# Nanobody design against a Pseudomonadota lysozyme

Target, lysozyme from Pseudomonadota: MASRIKTSVVIGMVATALISGAEGLRTQAYKDPVGIPTICFGETRGVKIGDTATREQCRAMLDGRLVEISAAIDRCLVTAVPDMSYAALLSLAYNIGSGAFCASTLVKKANAGDVAGACEEILRWDKAGGVALPGLTRRRGDEHDLCRQGLGGKPHSRGAGI

Starting nanobody, numbered sequentially: QVQLQESGGGLVQAGGSLRLSCAASGRTFSIYTMGWFRQAPGKEREFVAAIFWSGGVTKYVDSVKGRFTISRDNSKNTVYLEMNSLKPEDTAVYYCGATTGRGIFYLDPEAYAYWGQGTQVTVSS

Here is the predicted structure of the unmutated complex.
């Protein structure tokens, strides 16, 4: 079954906007606040200091990673979630990892039918190395607000209850 | 998915040493941040050490700095915790965990999606 990101242009566009806005674009690898080599829109997999990438390569990395993560979270998030809320959750999973996302209280609440409570769980992920970071807090707030705003709309009619 | 198996625990006198191993099975060990946590009876699981998959970045809780060393061998899909100058307060079940998220969440056990079964370390006075 195709992942939600492959079946909705809105999800891809909104998640990309959230992530690129929060991460910015860096075409040369740098160390993040805890010393981890990072490049592009926050990519850390396989990154070494000294690595470089073009803007086009950075966008391709982000697009590929989002497809991978959307496929992973679709296996654990089995409740119907509106497209805008899904994009917020996908943005969160990009940052915290699909494994942590799938094991989270957020997913348990969503799958139990409490999607609004799931949105509130986004706010918990705001500490780097045990220290609250204003940038993470703002990012979680943006994701939380979008998650909640999406619940004002009805699920897309293409597949009731999914 | 990855399965994790700890080994190397046991009983040791204070001042002694142990080396814990965490063997991973499954794909792409090299993309995981690996962490060691420990849990004493009646306490919450606490962070001990983490090693990031890129660049060999390591982090430690203050109480073990200078005594414990985390390392990894990606060719053997194994992470190690070398524990020296052991104290009775190091007594706990030691767990290894794995995550693919941003490594900035290394202190939070909820950031780790995969866990081993644990290995007991007992330090007698």
């Amino acid at each position: 079954m195709a992942s939600r990101i492959k079946t909705s242009v809105v999800i891809g566009m909104v998640a990309t906007a959230l992530i690129s806005g929060a991460e910015g674009l860096r075409t040369q690898a740098y160390k993040d606040p805890v010393g981890i080599p990072t490049i592009c829109f926050g990519e850390t997999r396989g990154v070494k200091i000294g690595d470089t990438a073009t803007r086009e390569q950075c966008r391709a990395m982000l697009d590929g990673r989002l497809v991978e993560i959307s496929a992973a979270i679709d296996r654990c998030l089995v409740t119907a979630v509106p497209d805008m809320s899904y994009a917020a959750l996908l943005s969160l999973a990009y940052n915290i990892g699909s494994g942590a996302f799938c094991a989270s209280t957020l997913v348990k609440k969503a799958n139990a039918g409490d999607v609004a409570g799931a949105c509130e769980e986004i706010l918990r992920w705001d500490k780097a190395g045990g220290v609250a970071l204003p940038g993470l807090t703002r990012r979680r707030g943006d994701e939380h607000d979008l998650c909640r705003q999406g619940l004002g709309g009805k699920p897309h009619s293409r597949g009731a209850g999914i | 998915q990855v399965q994790l198996q700890e080994s190397g625990g046991g009983l040791v006198q204070a001042g002694g040493s142990l080396r814990l191993s965490c063997a991973a099975s499954g794909r792409t060990f090299s993309i995981y941040t690996m962490g060691w946590f420990r849990q004493a009876p009646g306490k919450e699981r606490e962070f001990v050490a983490a090693i990031f998959w890129s660049g060999g970045v390591t982090k430690y809780v203050d109480s073990v700095k200078g005594r414990f060393t985390i390392s990894r061998d990606n060719s053997k899909n194994t992470v190690y915790l070398e524990m020296n100058s052991l104290k009775p307060e190091d007594t706990a079940v030691y767990y290894c965990g794995a995550t693919t998220g941003r490594g900035i969440f290394y202190l939070d056990p909820e950031a780790y999606a995969y866990w081993g079964q644990g290995t007991q370390v007992t330090v007698s006075s």

All structures and outcomes here are computed predictions, with no experimental testing behind them.

## 1. V57K + G101S

Binder Val57 (CDR2) grazes target Val34 and Gly35, while Gly101 (CDR3) lies lightly against target Asn95, Ile96 and Gly97. The pair is predicted to diminish binding sharply, so the starting design remains the current lead. No reliable pose emerges, and neither edit can be singled out.

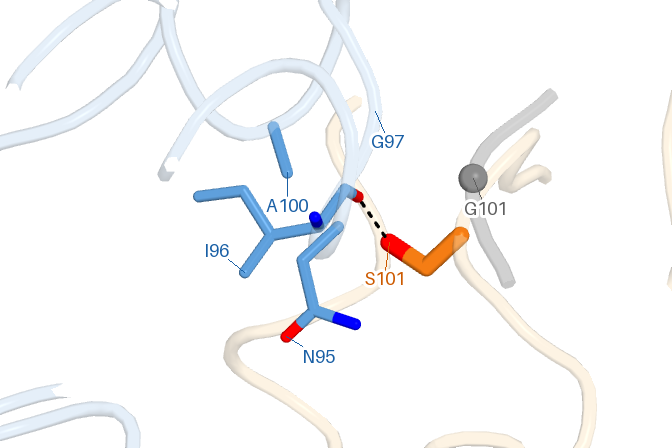
G101S near target Asn95, Ile96 and Gly97, with old side chains gray, new ones orange and target residues blue. The close-ups each come from a single predicted structure, whose polar contacts are dashed; the discussion ignores those that don't recur across predictions.

## 2. G103S + F105L

In CDR3, Gly103 brushes target Val34 and Ile36, and Phe105 packs against target Ile96, Trp125 and Leu136. Predicted binding diminishes, and both edits are dropped. Ser103 hydrogen-bonds to target Asp32 and meets Ile36, but Leu105 keeps only Ile96. Leucine may underfill this hydrophobic patch, though serine could also contribute.

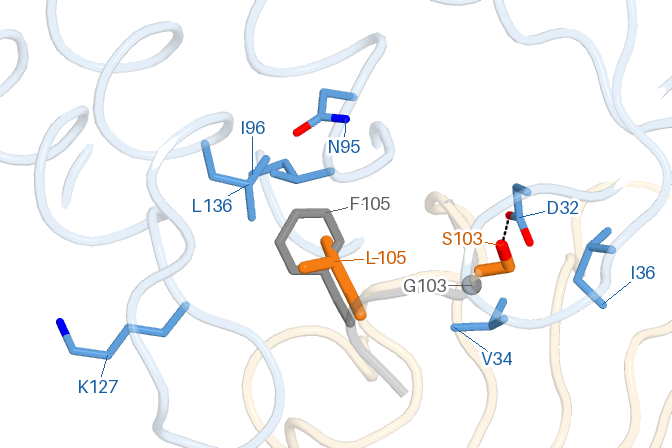
G103S + F105L with target Asp32, Ile36, Ile96 and Leu136.

## 3. W53N + T100S

Binder Trp53 (CDR2) rests on target Thr44, Arg45 and Gly46; Thr100 (CDR3) skims target Gly97 and Ser98. Together the edits are predicted to boost binding, and this design becomes the current lead. Asn53 just reaches target Thr44, and Ser100 keeps threonine's light contacts, which leaves the gain unexplained.

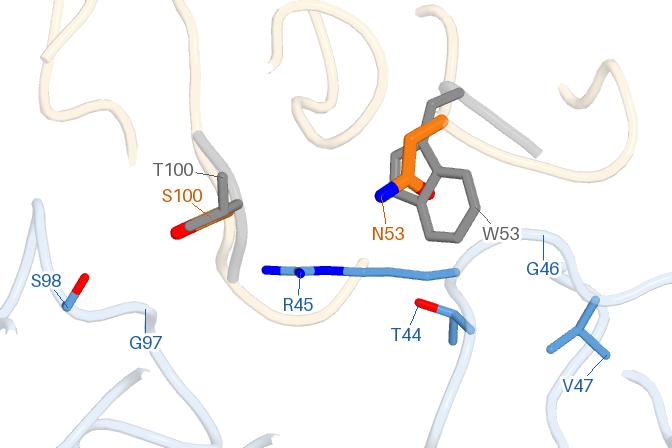
W53N + T100S beside target Thr44 to Val47, Gly97 and Ser98.

## 4. G55L + G103H

Binder Gly55 (CDR2) only grazes target Pro37, as Gly103 does target Val34 and Ile36. A large drop in predicted binding rules the pair out. Leu55 finds no stable partner, and His103 merely brushes target Val34. Binder Arg102 loses its salt bridge to target Asp32 and backbone hydrogen bond to Asn95, suggesting that a bulky neighbor displaces it.

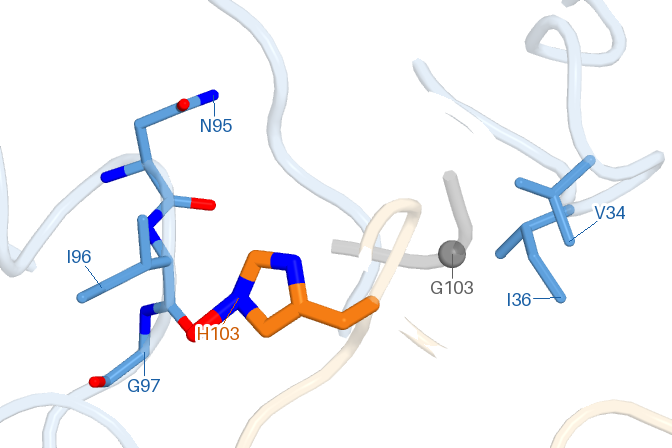
G103H with target Val34, Ile36 and Asn95.

## 5. S100T + G101D

Binder Ser100 and Gly101 run loosely along target Asn95 to Ser98. These edits are predicted to diminish binding greatly and are discarded. Neither new residue holds a contact, and binder Arg102 loses the same two bonds as in design 4. Since the starting design accommodates Thr100, Asp101 is the likelier cause, perhaps by distorting the loop.

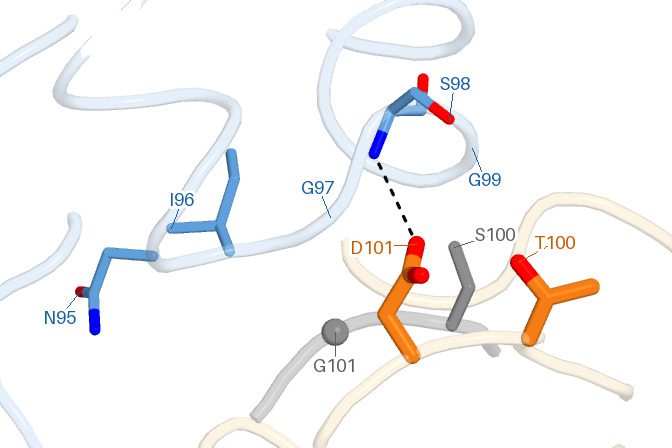
S100T + G101D along target Asn95 to Gly99.

## 6. G101T + R102I

Next to Gly101 and its light contacts, binder Arg102 forms salt bridges with target Glu23 and Asp32, packs on Gly42 and Asn95, and bonds to the Asn95 backbone. Predicted binding falls steeply, and the current lead stands. The nanobody adopts another pose, with both new residues at target Asp63. Losing arginine's charge pairing plausibly unseats it, although every design replacing Gly101 fares poorly.

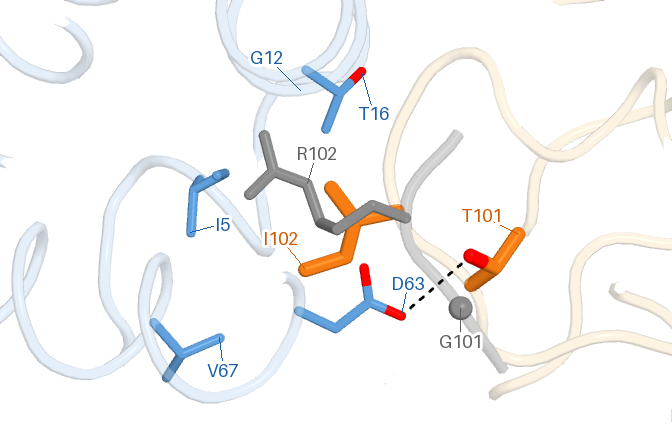
G101T + R102I near target Ile5 and Asp63, with the old binder laid onto the new pose.

## 7. S100D

Binder Ser100 makes only glancing contact with target Gly97 and Ser98. Aspartate is predicted to boost binding and joins the current lead. It packs on target Gly97 and hydrogen-bonds to the Ser98 side chain and the Ser98 and Gly99 backbone. These residues begin a helix, where free backbone NH groups and the helix dipole likely favor a carboxylate.

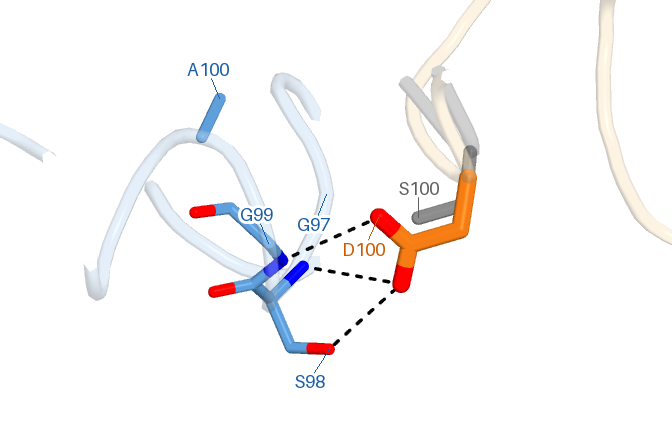
S100D with target Gly97 to Ala100.

## 8. D108E

In the current lead, Asp108 (CDR3) forms a salt bridge with target Arg124. The longer acid leaves predicted binding essentially unchanged and is not kept. Glu108 gives up the bridge and only skims target Lys127 and Gly130, so that charge pair probably contributes little.

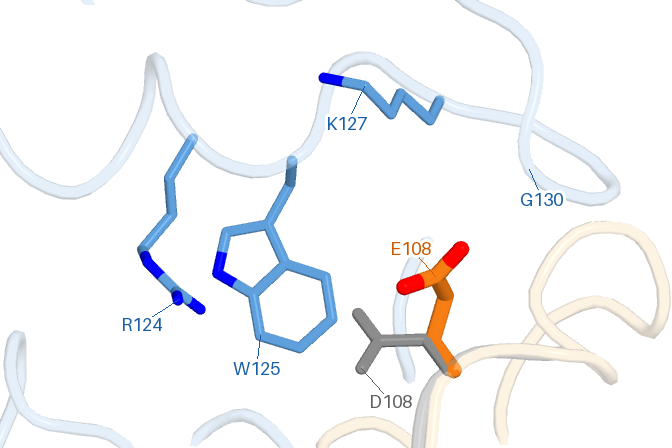
D108E near target Arg124, Lys127 and Gly130.

## 9. F105G

Binder Phe105 sits against target Asn95, Ile96, Trp125 and Leu136. Removing its ring is predicted to diminish binding severely, so phenylalanine stays. Gly105 retains just a faint contact with target Lys127. This single edit points to filling the hydrophobic patch as a major contribution, though glycine may also loosen the loop.

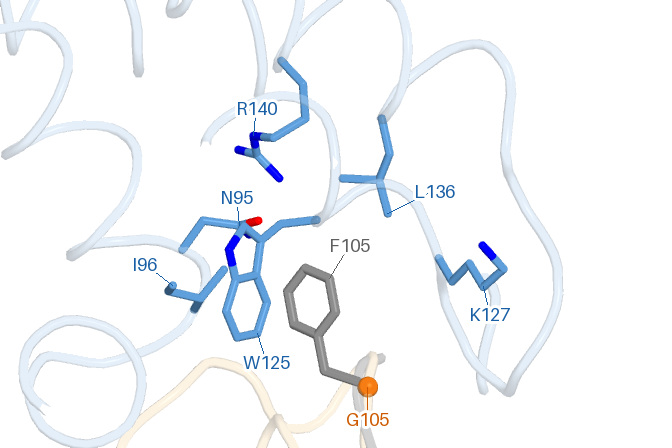
F105G with target Asn95, Ile96, Trp125 and Leu136.

## 10. S54A + L107Y

Ser54 (CDR2) hydrogen-bonds to the backbone of target Pro37 and Thr44 and touches Val47; Leu107 (CDR3) rests on target Gly129. Predicted binding holds about level, and neither edit is adopted. Ala54 loses those bonds, while Tyr107 bonds to the target's Lys127 backbone and covers Lys127, Gly129 and Gly130. The effects may cancel, or both may be small.

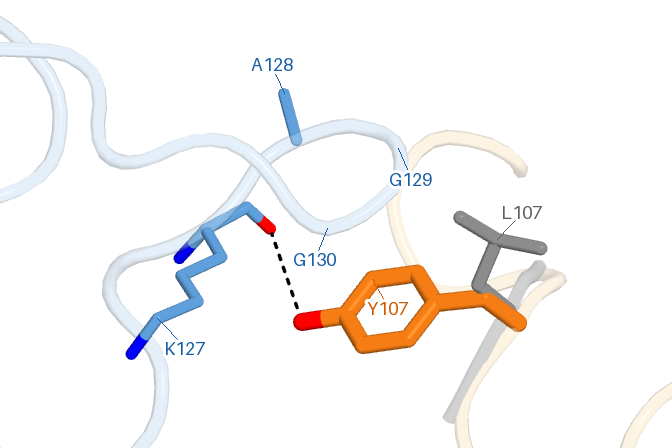
L107Y beside target Lys127 to Gly130.

## 11. N53W + I104A

Binder Asn53 now shares a backbone hydrogen bond with target Gly46. Ile104 (CDR3) packs on target Val34, Ala128 and Leu136 and bonds to the Gly129 backbone. The combination is predicted to diminish binding markedly and is set aside. Trp53 hardly reaches target Gly46, and Ala104 keeps only Ala128 and the Gly129 bond. Lost hydrophobic packing is a plausible cause, but restoring tryptophan may also cost something.

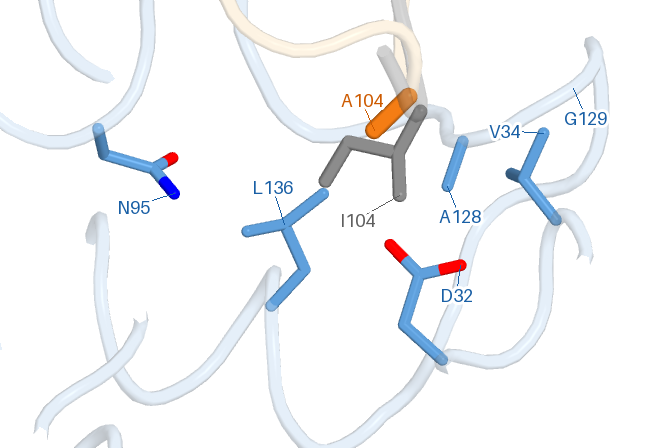
I104A with target Val34, Ala128, Gly129 and Leu136.

## 12. S54Y + A113G

Binder Ser54 bonds to the backbone of target Pro37 and Thr44, and Ala113 (CDR3) packs on target Gly99. A predicted boost in binding makes this the current lead. Tyr54 lies across target Thr44, Arg45 and Gly46, while Gly113 skims Gly99 and Ala100. Binder Phe105 and Asp108 gain packing on target Ala128, though Arg102 loses its bridge to target Asp32. Either new ring contacts or a resettled CDR3 could explain the gain.

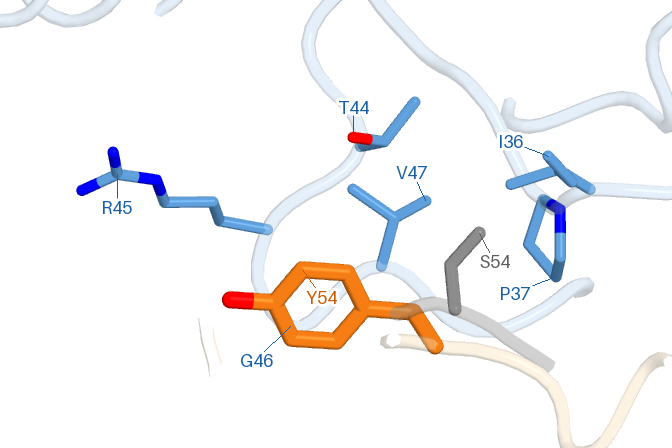
S54Y with target Thr44, Arg45 and Gly46.

## 13. D100I + Y106R

Binder Asp100 hydrogen-bonds to target Ser98 and Gly99, and Tyr106 (CDR3) leans on target Val34. The pair is predicted to diminish binding heavily and is rejected. Ile100 packs on target Gly97 but cannot replace the carboxylate's bonds. Arg106 pairs with target Asp32 and touches Ile36, while binder Arg102 loses its bridge to target Glu23. The new salt bridge apparently cannot offset these losses.

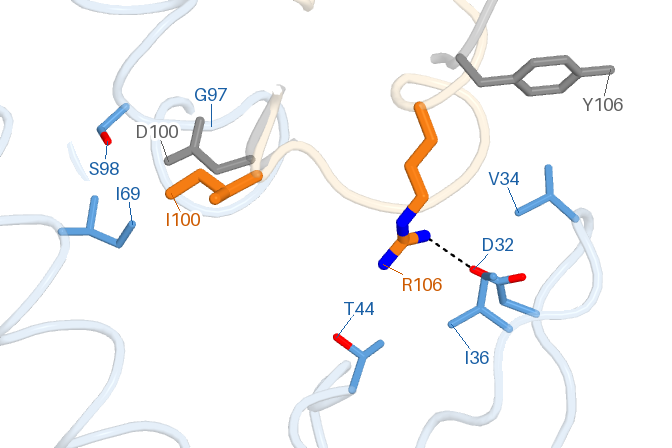
D100I + Y106R with target Asp32, Val34, Ile36, Gly97 and Ser98.

## 14. G103M

Binder Gly103 lightly touches target Val34 and Ile36. Methionine brings a large predicted loss of binding, so glycine stays. Met103 packs on target Ile36, while binder Ile31 leaves target Arg45, but these contacts hardly explain so large a loss. Alongside the serine and histidine designs, this suggests the loop needs glycine's small size or backbone freedom.

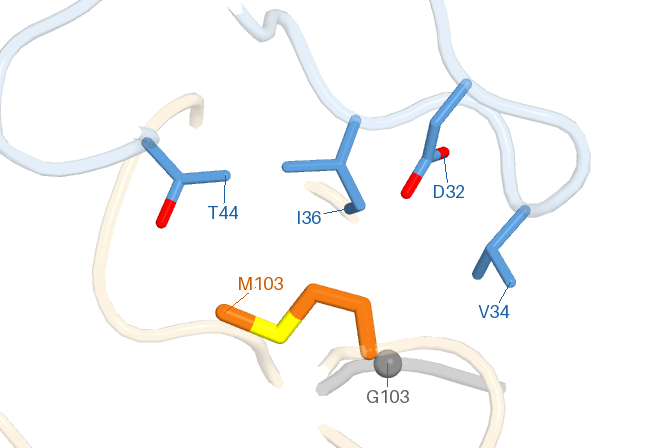
G103M near target Asp32, Val34 and Ile36.

## 15. D100L

Binder Asp100 caps the target helix at Ser98 and Gly99. Leucine is predicted to diminish binding and is not retained. It only brushes target Arg45 and Ile96 to Ser98, forming no hydrogen bonds. Aspartate's advantage therefore seems to come from polar bonding, which a similarly sized hydrophobe cannot supply.

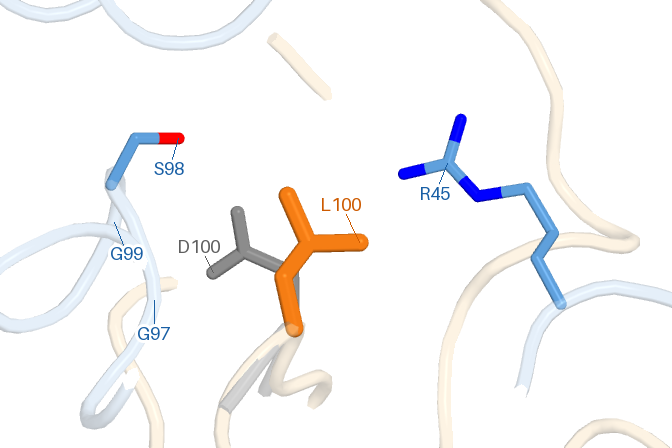
D100L beside target Arg45 and Gly97 to Gly99.

## 16. Y54T

Binder Tyr54 covers target Thr44, Arg45 and Gly46. With threonine, predicted binding is about the same, and the current lead keeps tyrosine. Thr54 makes only slight contacts around target Pro37 and Thr44. The ring thus looks dispensable, hinting that A113G contributes to design 12, although that edit is never tested alone.

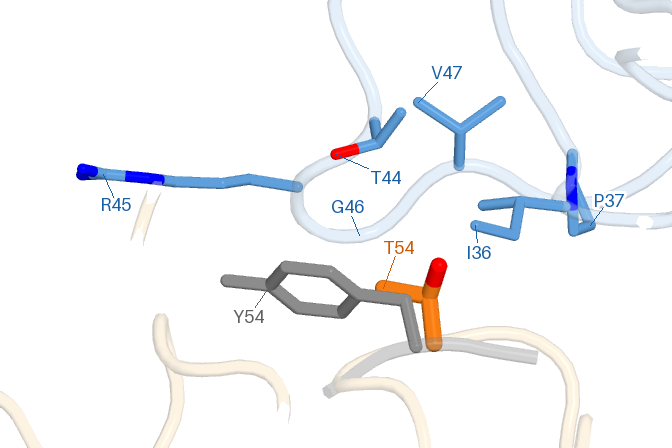
Y54T with target Ile36, Pro37 and Thr44 to Val47.

## 17. V57T + F105W

Binder Val57 grazes target Val34 to Ile36, and Phe105 packs on target Asn95, Ile96, Ala128 and Leu136. No appreciable change in binding is predicted, so neither edit is carried forward. Thr57 stays peripheral. Trp105 hydrogen-bonds to target Asn95 and adds packing on Trp125 and Lys127, suggesting room for a larger aromatic without clear benefit.

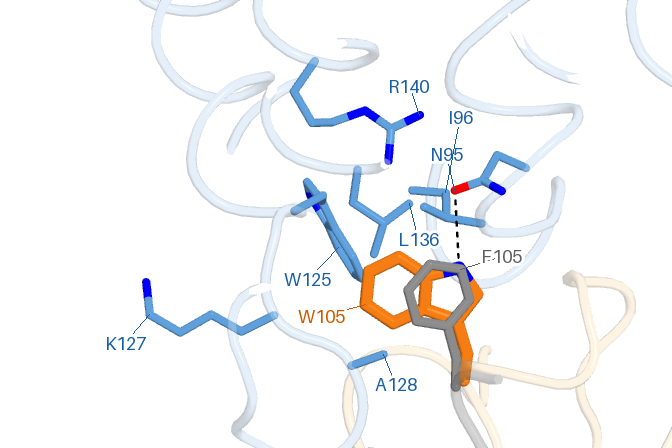
F105W with target Asn95, Ile96, Trp125, Lys127, Ala128 and Leu136.

## The best design and what the predictions favor

Design 12 is the best overall: QVQLQESGGGLVQAGGSLRLSCAASGRTFSIYTMGWFRQAPGKEREFVAAIFNYGGVTKYVDSVKGRFTISRDNSKNTVYLEMNSLKPEDTAVYYCGATDGRGIFYLDPEAYGYWGQGTQVTVSS

It carries W53N + S54Y + T100D + A113G and is predicted to bind far better than the start, with a confidently modelled interface.

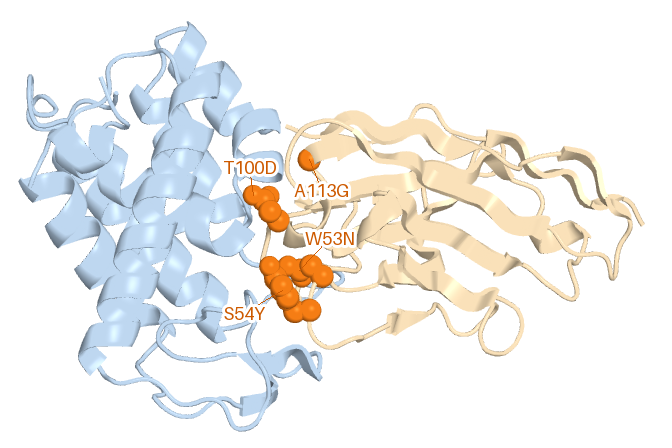
The final complex, with the target pale blue, the binder pale orange and side chains that differ from the start as orange spheres.

The predictions favor an interface carried by binder positions 100 to 105. Position 100 prefers aspartate, bonding to the target helix at Ser98 and Gly99. Position 105 suits an aromatic, phenylalanine or tryptophan, against target Ile96 and Leu136. Arg102, paired with target Glu23, and Ile104, against target Ala128 and Leu136, look worth preserving, though neither is edited alone. Binder positions 54 and 108 appear more tolerant.

The models disfavor hydrophobic residues at binder position 100, smaller side chains at 104 or 105, and replacing Gly101 or Gly103, with the evidence clearest for Gly103. Extra contacts are a poor reason to disturb this stretch of CDR3.